# Mutating a minibinder against a dinitrogenase cofactor biosynthesis domain protein

The target was a bacterial dinitrogenase iron-molybdenum cofactor biosynthesis domain-containing protein, possibly represented here by a single domain.

Target sequence: MIIAVSSKGSDLDSLVDERFGRANYFMIYDTDTDRFEALDNNVNAKSSQGVGVKAVEFLSGKNIDLVISGNFGPQAFSALTTADIKSALWSKGKVSEAIELARNDKLEYCTQANVGGHW

Starting binder, 66 residues: MSERERLKAEIREMLRIIERLLAEGGMDAEHLRQQLIIVRKIPNLEKKKRMGENLYAKVMEAKAAQ

Structure prediction before any mutation:
């Protein structure tokens, strides 16, 4: 399973960024190999509009199965559904902790957006 | 032609049809064009086909509502 986590930094000890589209990084973790990479989202995060949809376009080419963040707006959630990427809400700590929760099936998947379209 | 190459060609044709339907207008195409961009980026061919078929159905529903 390949997990993306919106992150304030470029390593697994970084804090989860509650903002999906405006996070500086996406930490990509493969639970089958225990390998990870940091995807730099800074250019997209500075855009004035469409940030959430652009983030999904970025992730859709990476075989992501699950995204973890603190908030998803309606357009971002719709785009994730179009890409067949599951989404979960958790931003209470480190990226490594979010991944561990996903490993243990402790996260609940979203069935709708949790914030308005300004996120 | 291999099965994989047949699948790629089938997907390419379906996405071209979607793009043409969106260009013809008669619906709010901007949102659907964004979805087309996303589907084009999907690397897994079976997922790409499934998600392309879902998008085609949405486009046909939008045209029918005109």
């Amino acid at each position: 399973m390949i997990i993306a986590v919106s992150s304030k930094g470029s390593d697994l000890d970084s804090l989860v960024d509650e903002r999906f589209g405006r996070a500086n990084y996406f930490m990509i973790y493969d639970t089958d190999t225990d390998r990870f990479e940091a995807l730099d989202n800074n250019v997209n995060a500075k855009s004035s509009q469409g940030v959430g949809v652009k983030a999904v376009e970025f992730l859709s080419g990476k075989n992501i199965d699950l995204v973890i963040s603190g908030n998803f707006g309606p357009q971002a959630f719709s785009a994730l559904t179009t890409a067949d990427i599951k989404s979960a809400l958790w931003s209470k700590g480190k990226v490594s902790e979010a991944i561990e929760l996903a490993r243990n099936d402790k996260l609940e998947y979203c069935t709708q957006a949790n914030v308005g379209g300004h996120w | 032609m291999s099965e994989r190459e047949r699948l790629k060609a089938e997907i390419r044709e379906m996405l071209r049809i979607i793009e043409r339907l969106l260009a013809e207008g008669g619906m709010d195409a901007e949102h659907l064009r964004q979805q087309l961009i996303i589907v084009r980026k999907i690397p897994n061919l079976e997922k790409k086909k499934r998600m392309g078929e879902n998008l085609y159905a949405k486009v046909m529903e939008a045209k029918a509502a005109q």

The site comprised two helical stretches of the target, V53 to G61 and S78 to A83, and the loop residues N63, I64, D65 and D84. The binder met it with helix 2, helix 3 and the loop between them. All structures and binding effects here were model predictions, and experiments might show something different.

Each design carried one mutation and was compared with the parent sequence, the best design up to that point.

## M51->G

M51->G, in binder helix 3, was predicted to destabilize the complex severely. The methionine had rested against target T82 and D84, whereas the glycine variant had no reliable bound pose. Glycine offers no side chain for packing and tends to loosen helices, and either could have contributed.

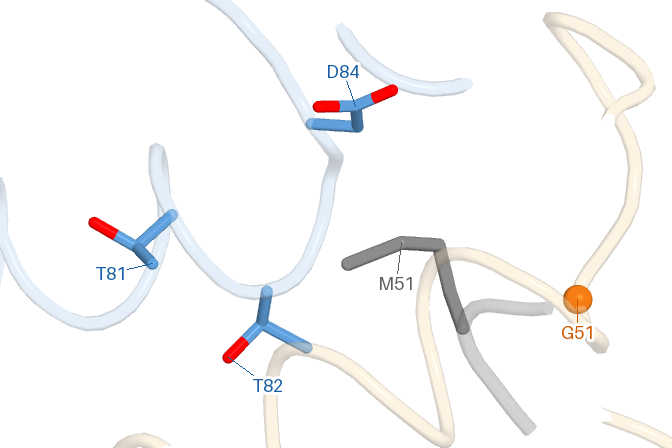
M51->G overlaid on the parent's pose near target T81, T82 and D84, with the old side chain gray, the new residue orange and the target blue. Dashes in these pictures mark polar contacts in a single prediction; some don't hold up in repeat predictions, and the text doesn't count them.

## K41->Y

Predicted affinity fell sharply with K41->Y in binder helix 2. The lysine had lain against target E57 and S60, and with tyrosine the binder could not be placed with confidence. A flexible, positive side chain probably suited the neighborhood of a glutamate better than a rigid, neutral ring.

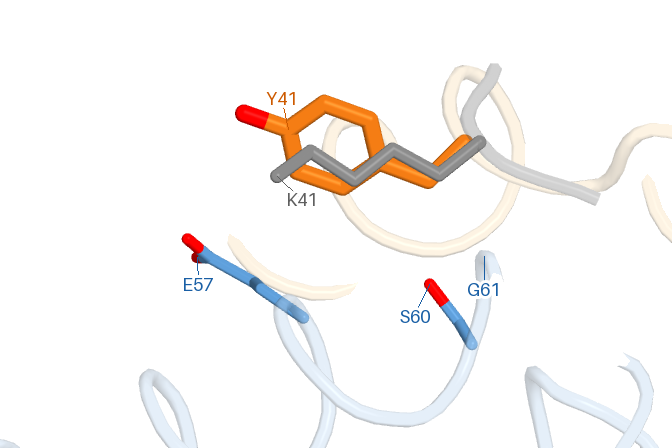
K41->Y beside target E57, S60 and G61.

## I38->V

I38->V, also in helix 2, was predicted to weaken binding greatly. The isoleucine had reached both target helices, touching E57 on one and A79, T82 and A83 on the other. Valine is just one carbon smaller, yet it gave no dependable pose, suggesting that this position needed the full reach of isoleucine to fill the space between the helices.

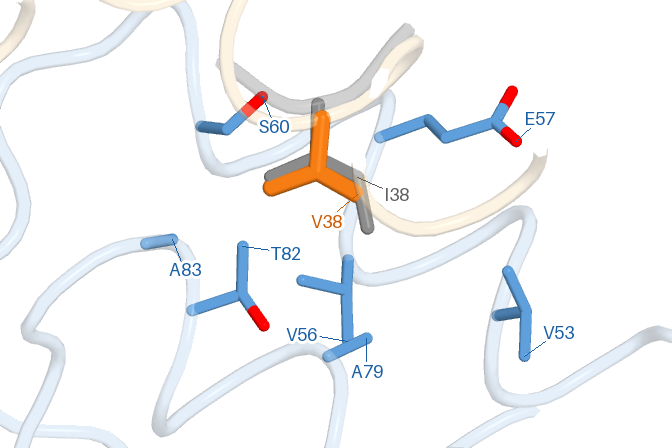
I38->V among target V53, V56, E57, S60, A79, T82 and A83.

## M51->F

With binder M51->F, predicted affinity dropped steeply. No convincing pose emerged to replace the one in which methionine met target T82 and D84. Phenylalanine is hydrophobic too, but its broad ring may have been unable to fit where a slender chain could bend.

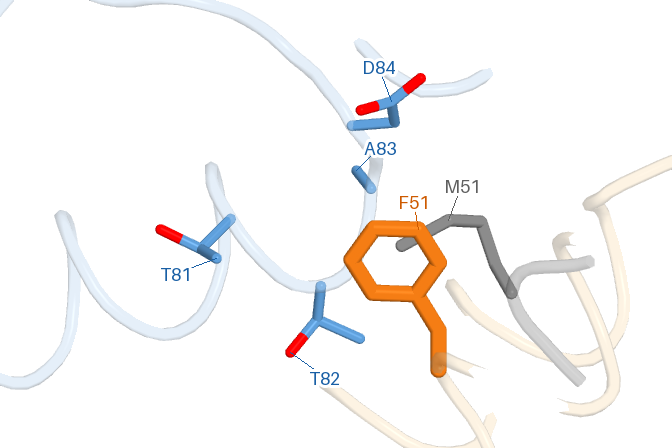
M51->F near target T81, T82, A83 and D84.

## Q35->H

Q35->H, in binder helix 2, was predicted to strengthen binding greatly. Glutamine had packed against target T82 and hydrogen-bonded to it. Histidine did the same and also lay against S78, so the ring plausibly added packing surface while preserving the polar interaction. Elsewhere, binder I38 gained contact with target V56, and binder K41 lost its packing against S60. This design became the parent sequence.

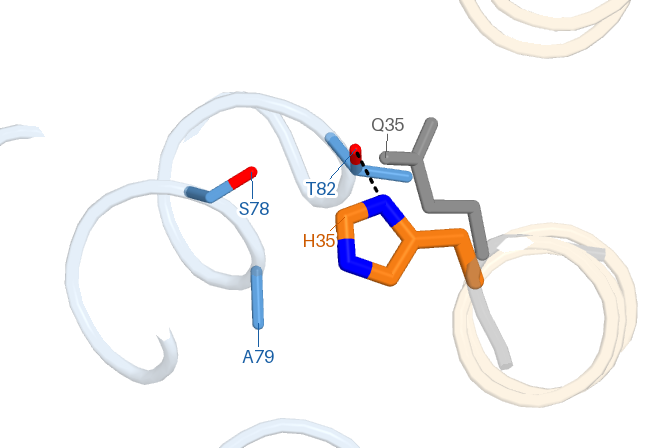
Q35->H with target S78, A79 and T82.

## K47->R

Predicted affinity was essentially unchanged by K47->R in binder helix 3. Lysine had packed against target D84 and hydrogen-bonded to its backbone. Arginine retained the packing and formed salt bridges with D65 and D84. These brought no net benefit, perhaps because exposed charges must give up favorable interactions with water in order to pair. Lysine stayed.

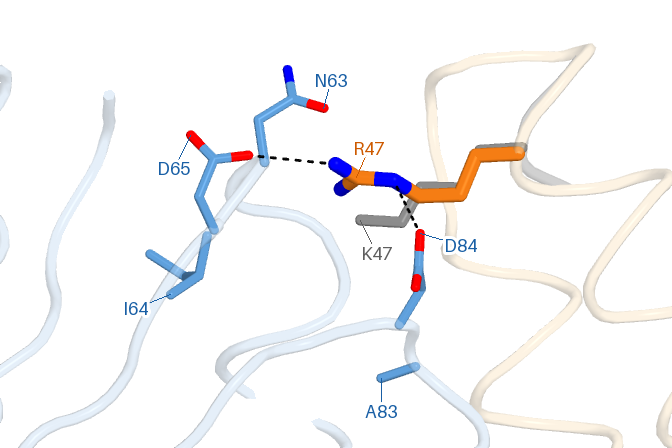
K47->R beside target N63, I64, D65, A83 and D84.

## L15->F

L15->F, in binder helix 1, was predicted to stabilize the complex. Neither residue made a persistent contact with the target, so the interface did not explain the gain. The larger side chain may have altered the binder's internal packing, though that was only conjecture. F15 joined H35 in the parent sequence.

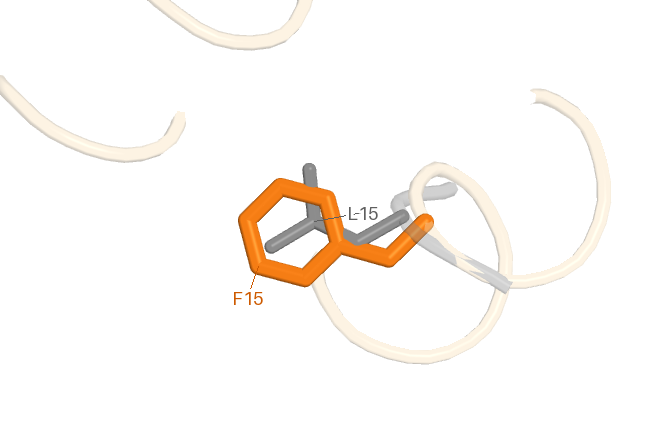
L15->F, with no target residue near enough to be drawn.

## K47->E

Binder K47->E was predicted to weaken binding drastically. In the parent, the lysine hydrogen-bonded to the backbone of target A83 and D84 and leaned on D84. The glutamate variant had no trustworthy pose. Its side chain cannot donate those hydrogen bonds, and its negative charge was probably repelled by D65 and D84. Together with the tolerated arginine, this pointed to a preference for positive charge.

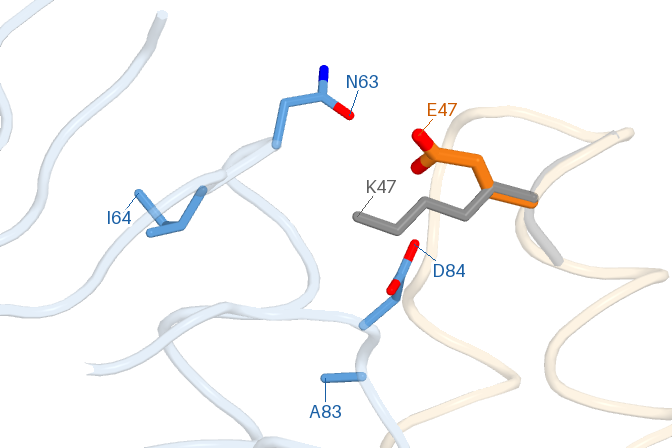
K47->E overlaid on the parent's pose near target N63, I64, A83 and D84.

## M51->H

A large fall in predicted affinity followed binder M51->H. Methionine's packing against target T82 and D84 gave way to an uncertain binding arrangement. As with phenylalanine, a rigid ring may have fitted poorly, and this one was polar as well.

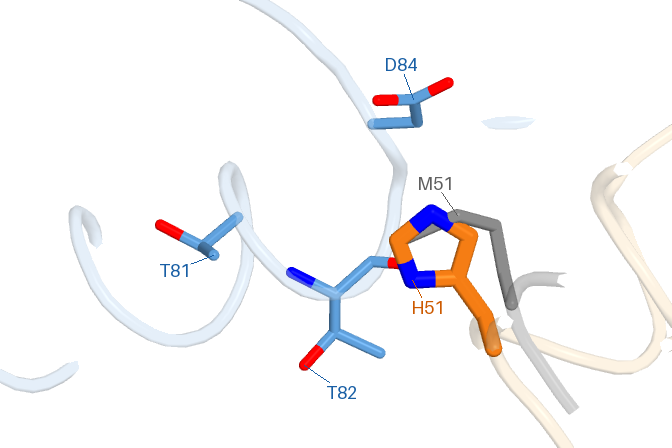
M51->H near target T81, T82 and D84.

## H31->L

H31->L, in binder helix 2, left predicted affinity about where it was. Histidine had only grazed target S78, and leucine made no lasting contact. The position seemed too peripheral for the exchange to matter, and the parent kept H31.

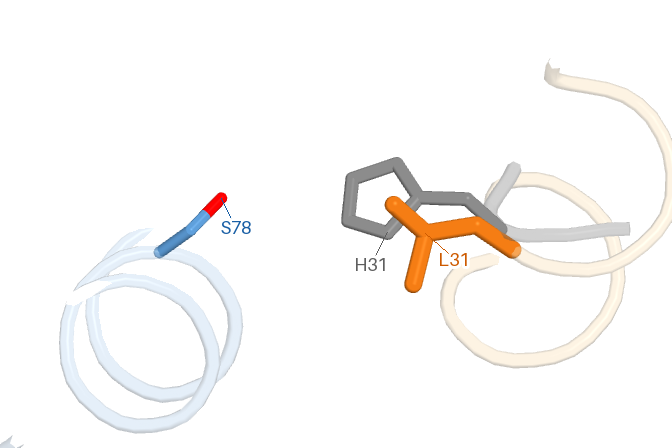
H31->L near target S78.

## K41->R

Binder K41->R was predicted neither to strengthen nor to weaken binding appreciably. Both side chains packed against target E57 and hydrogen-bonded to its backbone, and arginine also touched S60. Unlike tyrosine, arginine preserved a long, flexible, positive side chain, which probably explained why it was tolerated. It was not carried forward.

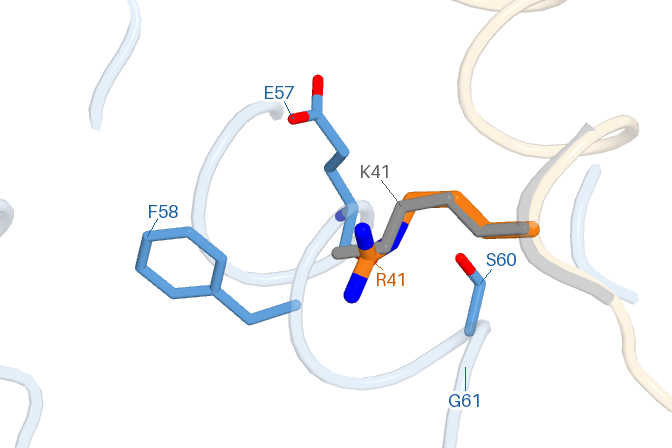
K41->R with target E57, F58, S60 and G61.

## M51->N

Binder M51->N was predicted to destabilize the complex markedly. Once more, no well-defined pose remained after methionine was removed from target T82 and D84. Asparagine is smaller than methionine, so bulk alone could not account for the losses here. Its polar amide and modest helix propensity were plausible liabilities.

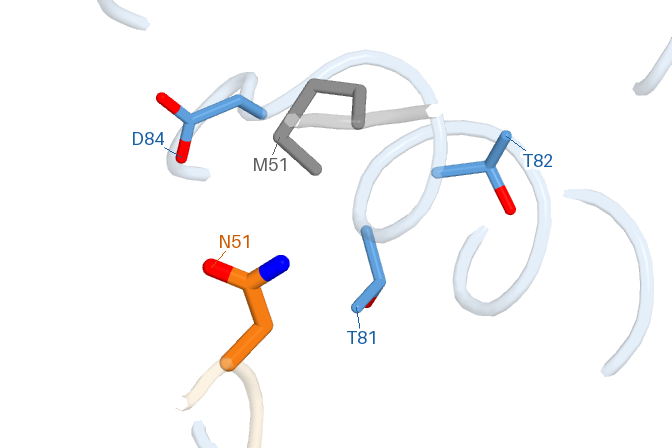
M51->N overlaid on the parent's pose near target T81, T82 and D84.

## M51->A

Predicted affinity rose with binder M51->A. Alanine sat against target A83 in place of methionine's contacts with T82 and D84, and the surrounding interface shifted. Binder K41 gained a salt bridge with target E57, binder N44 a backbone hydrogen bond with N63, and binder K47 a salt bridge with D65. Meanwhile, binder I38 lost its packing against A79 and A83, and K47 its packing against D84.

A small side chain may have allowed the binder to settle differently. Alanine and methionine are both nonpolar, ring-free and favorable in helices, a combination that glycine, phenylalanine, histidine and asparagine each lack, although glycine and phenylalanine were tested on an earlier parent. A51 entered the parent sequence.

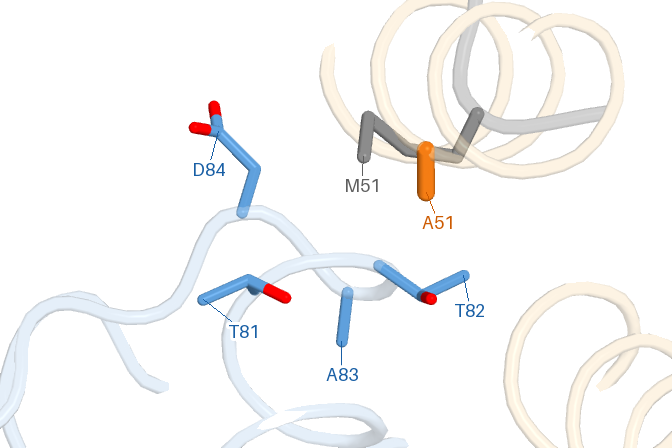
M51->A beside target T81, T82, A83 and D84.

## K58->L

K58->L, in binder helix 3, was predicted to weaken binding. Lysine had hydrogen-bonded to target S78, T81 and T82, including the S78 backbone, while packing against T82. Leucine merely brushed S78 and T82. This hydroxyl-rich patch apparently favored a long hydrogen-bond donor over a shorter hydrocarbon.

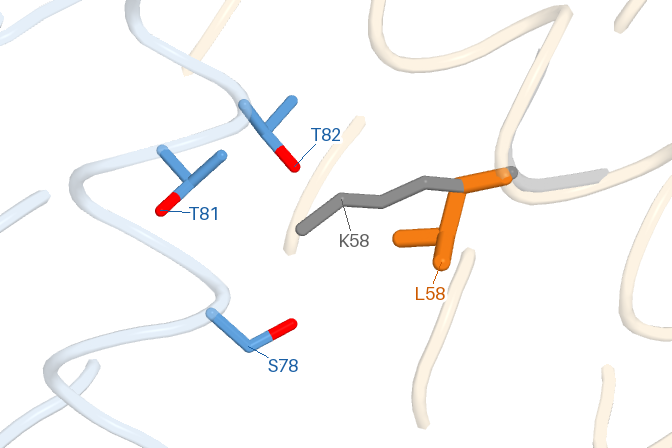
K58->L with target S78, T81 and T82.

## Q34->F

Predicted affinity held roughly steady with Q34->F in binder helix 2. Glutamine had packed against target V53, and phenylalanine touched both V53 and E57. Any benefit from covering the valine may have been offset by placing a nonpolar ring beside a charged residue. The parent retained Q34.

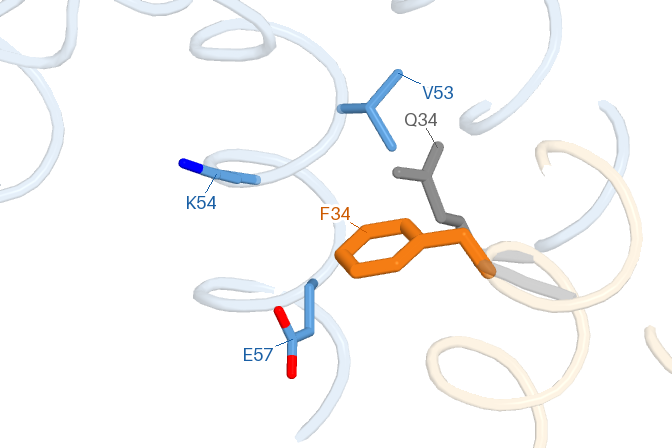
Q34->F near target V53, K54 and E57.

## K58->P

Binder K58->P was predicted to destabilize the complex strongly. Proline made no sustained target contact, giving up lysine's hydrogen bonds to S78, T81 and T82. Binder I38 regained target A79 and A83, but the packing of binder Q34 against V53, the K41 salt bridge to E57 and the N44 hydrogen bond to N63 all disappeared. Proline lacks a backbone NH and may have distorted helix 3, which would explain why it cost more than leucine.

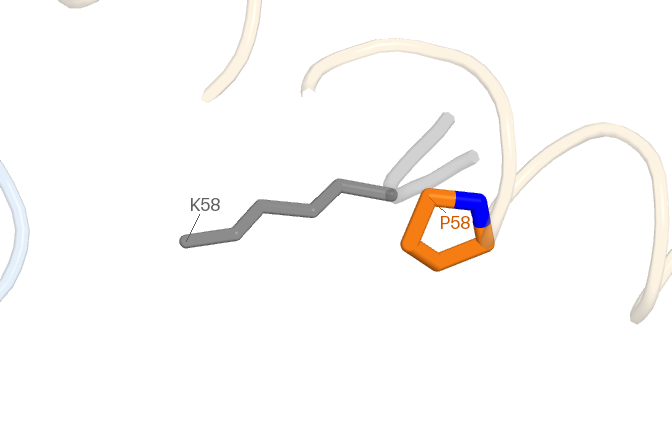
K58->P with the parent binder overlaid on the new pose and no target residue near enough to be drawn.

## L15->F/Q35->H/M51->A

The best design overall carried L15->F/Q35->H/M51->A. It was predicted to bind far more strongly than the starting binder, and its interface was modelled with confidence.

Final sequence: MSERERLKAEIREMFRIIERLLAEGGMDAEHLRQHLIIVRKIPNLEKKKRAGENLYAKVMEAKAAQ

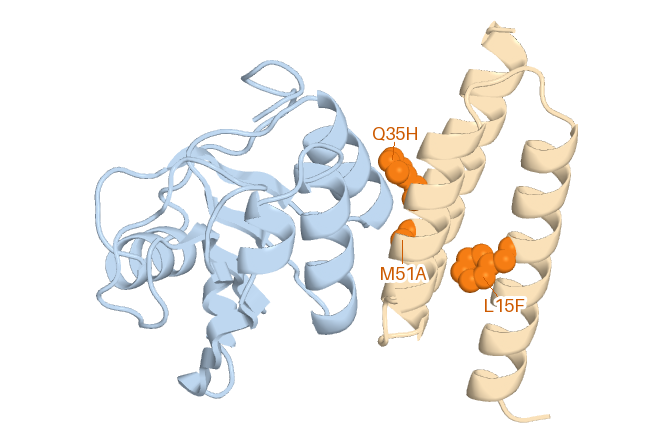
The final complex, with the target pale blue, the binder pale orange and the mutated side chains as orange spheres.

## What the target wanted from a binder

On binder helix 2, the predictions favored histidine at 35, packing against target S78, A79 and T82 and hydrogen-bonding to T82. They favored isoleucine over valine at 38, which ended up against V56 and E57, and lysine or arginine at 41 beside E57.

On helix 3, they favored a positive side chain at 47 near target D65 and D84, alanine at 51 against A83, and lysine at 58 to hydrogen-bond with S78, T81 and T82. Phenylalanine at binder position 15 also helped, without steady target contact, while positions 31 and 34 tolerated the hydrophobic replacements tried.

Other binder residues contributed contacts but were never varied: I37 against target E57, P43 against G61 and N63, N44 with N63, R50 with D84, N54 with T81 and T82, and L55 against T82.

The predictions argued against shortening I38, tyrosine at 41, negative charge at 47, glycine, asparagine or a ring at 51, and leucine or proline at 58. Extra contacts alone did not reliably raise predicted affinity.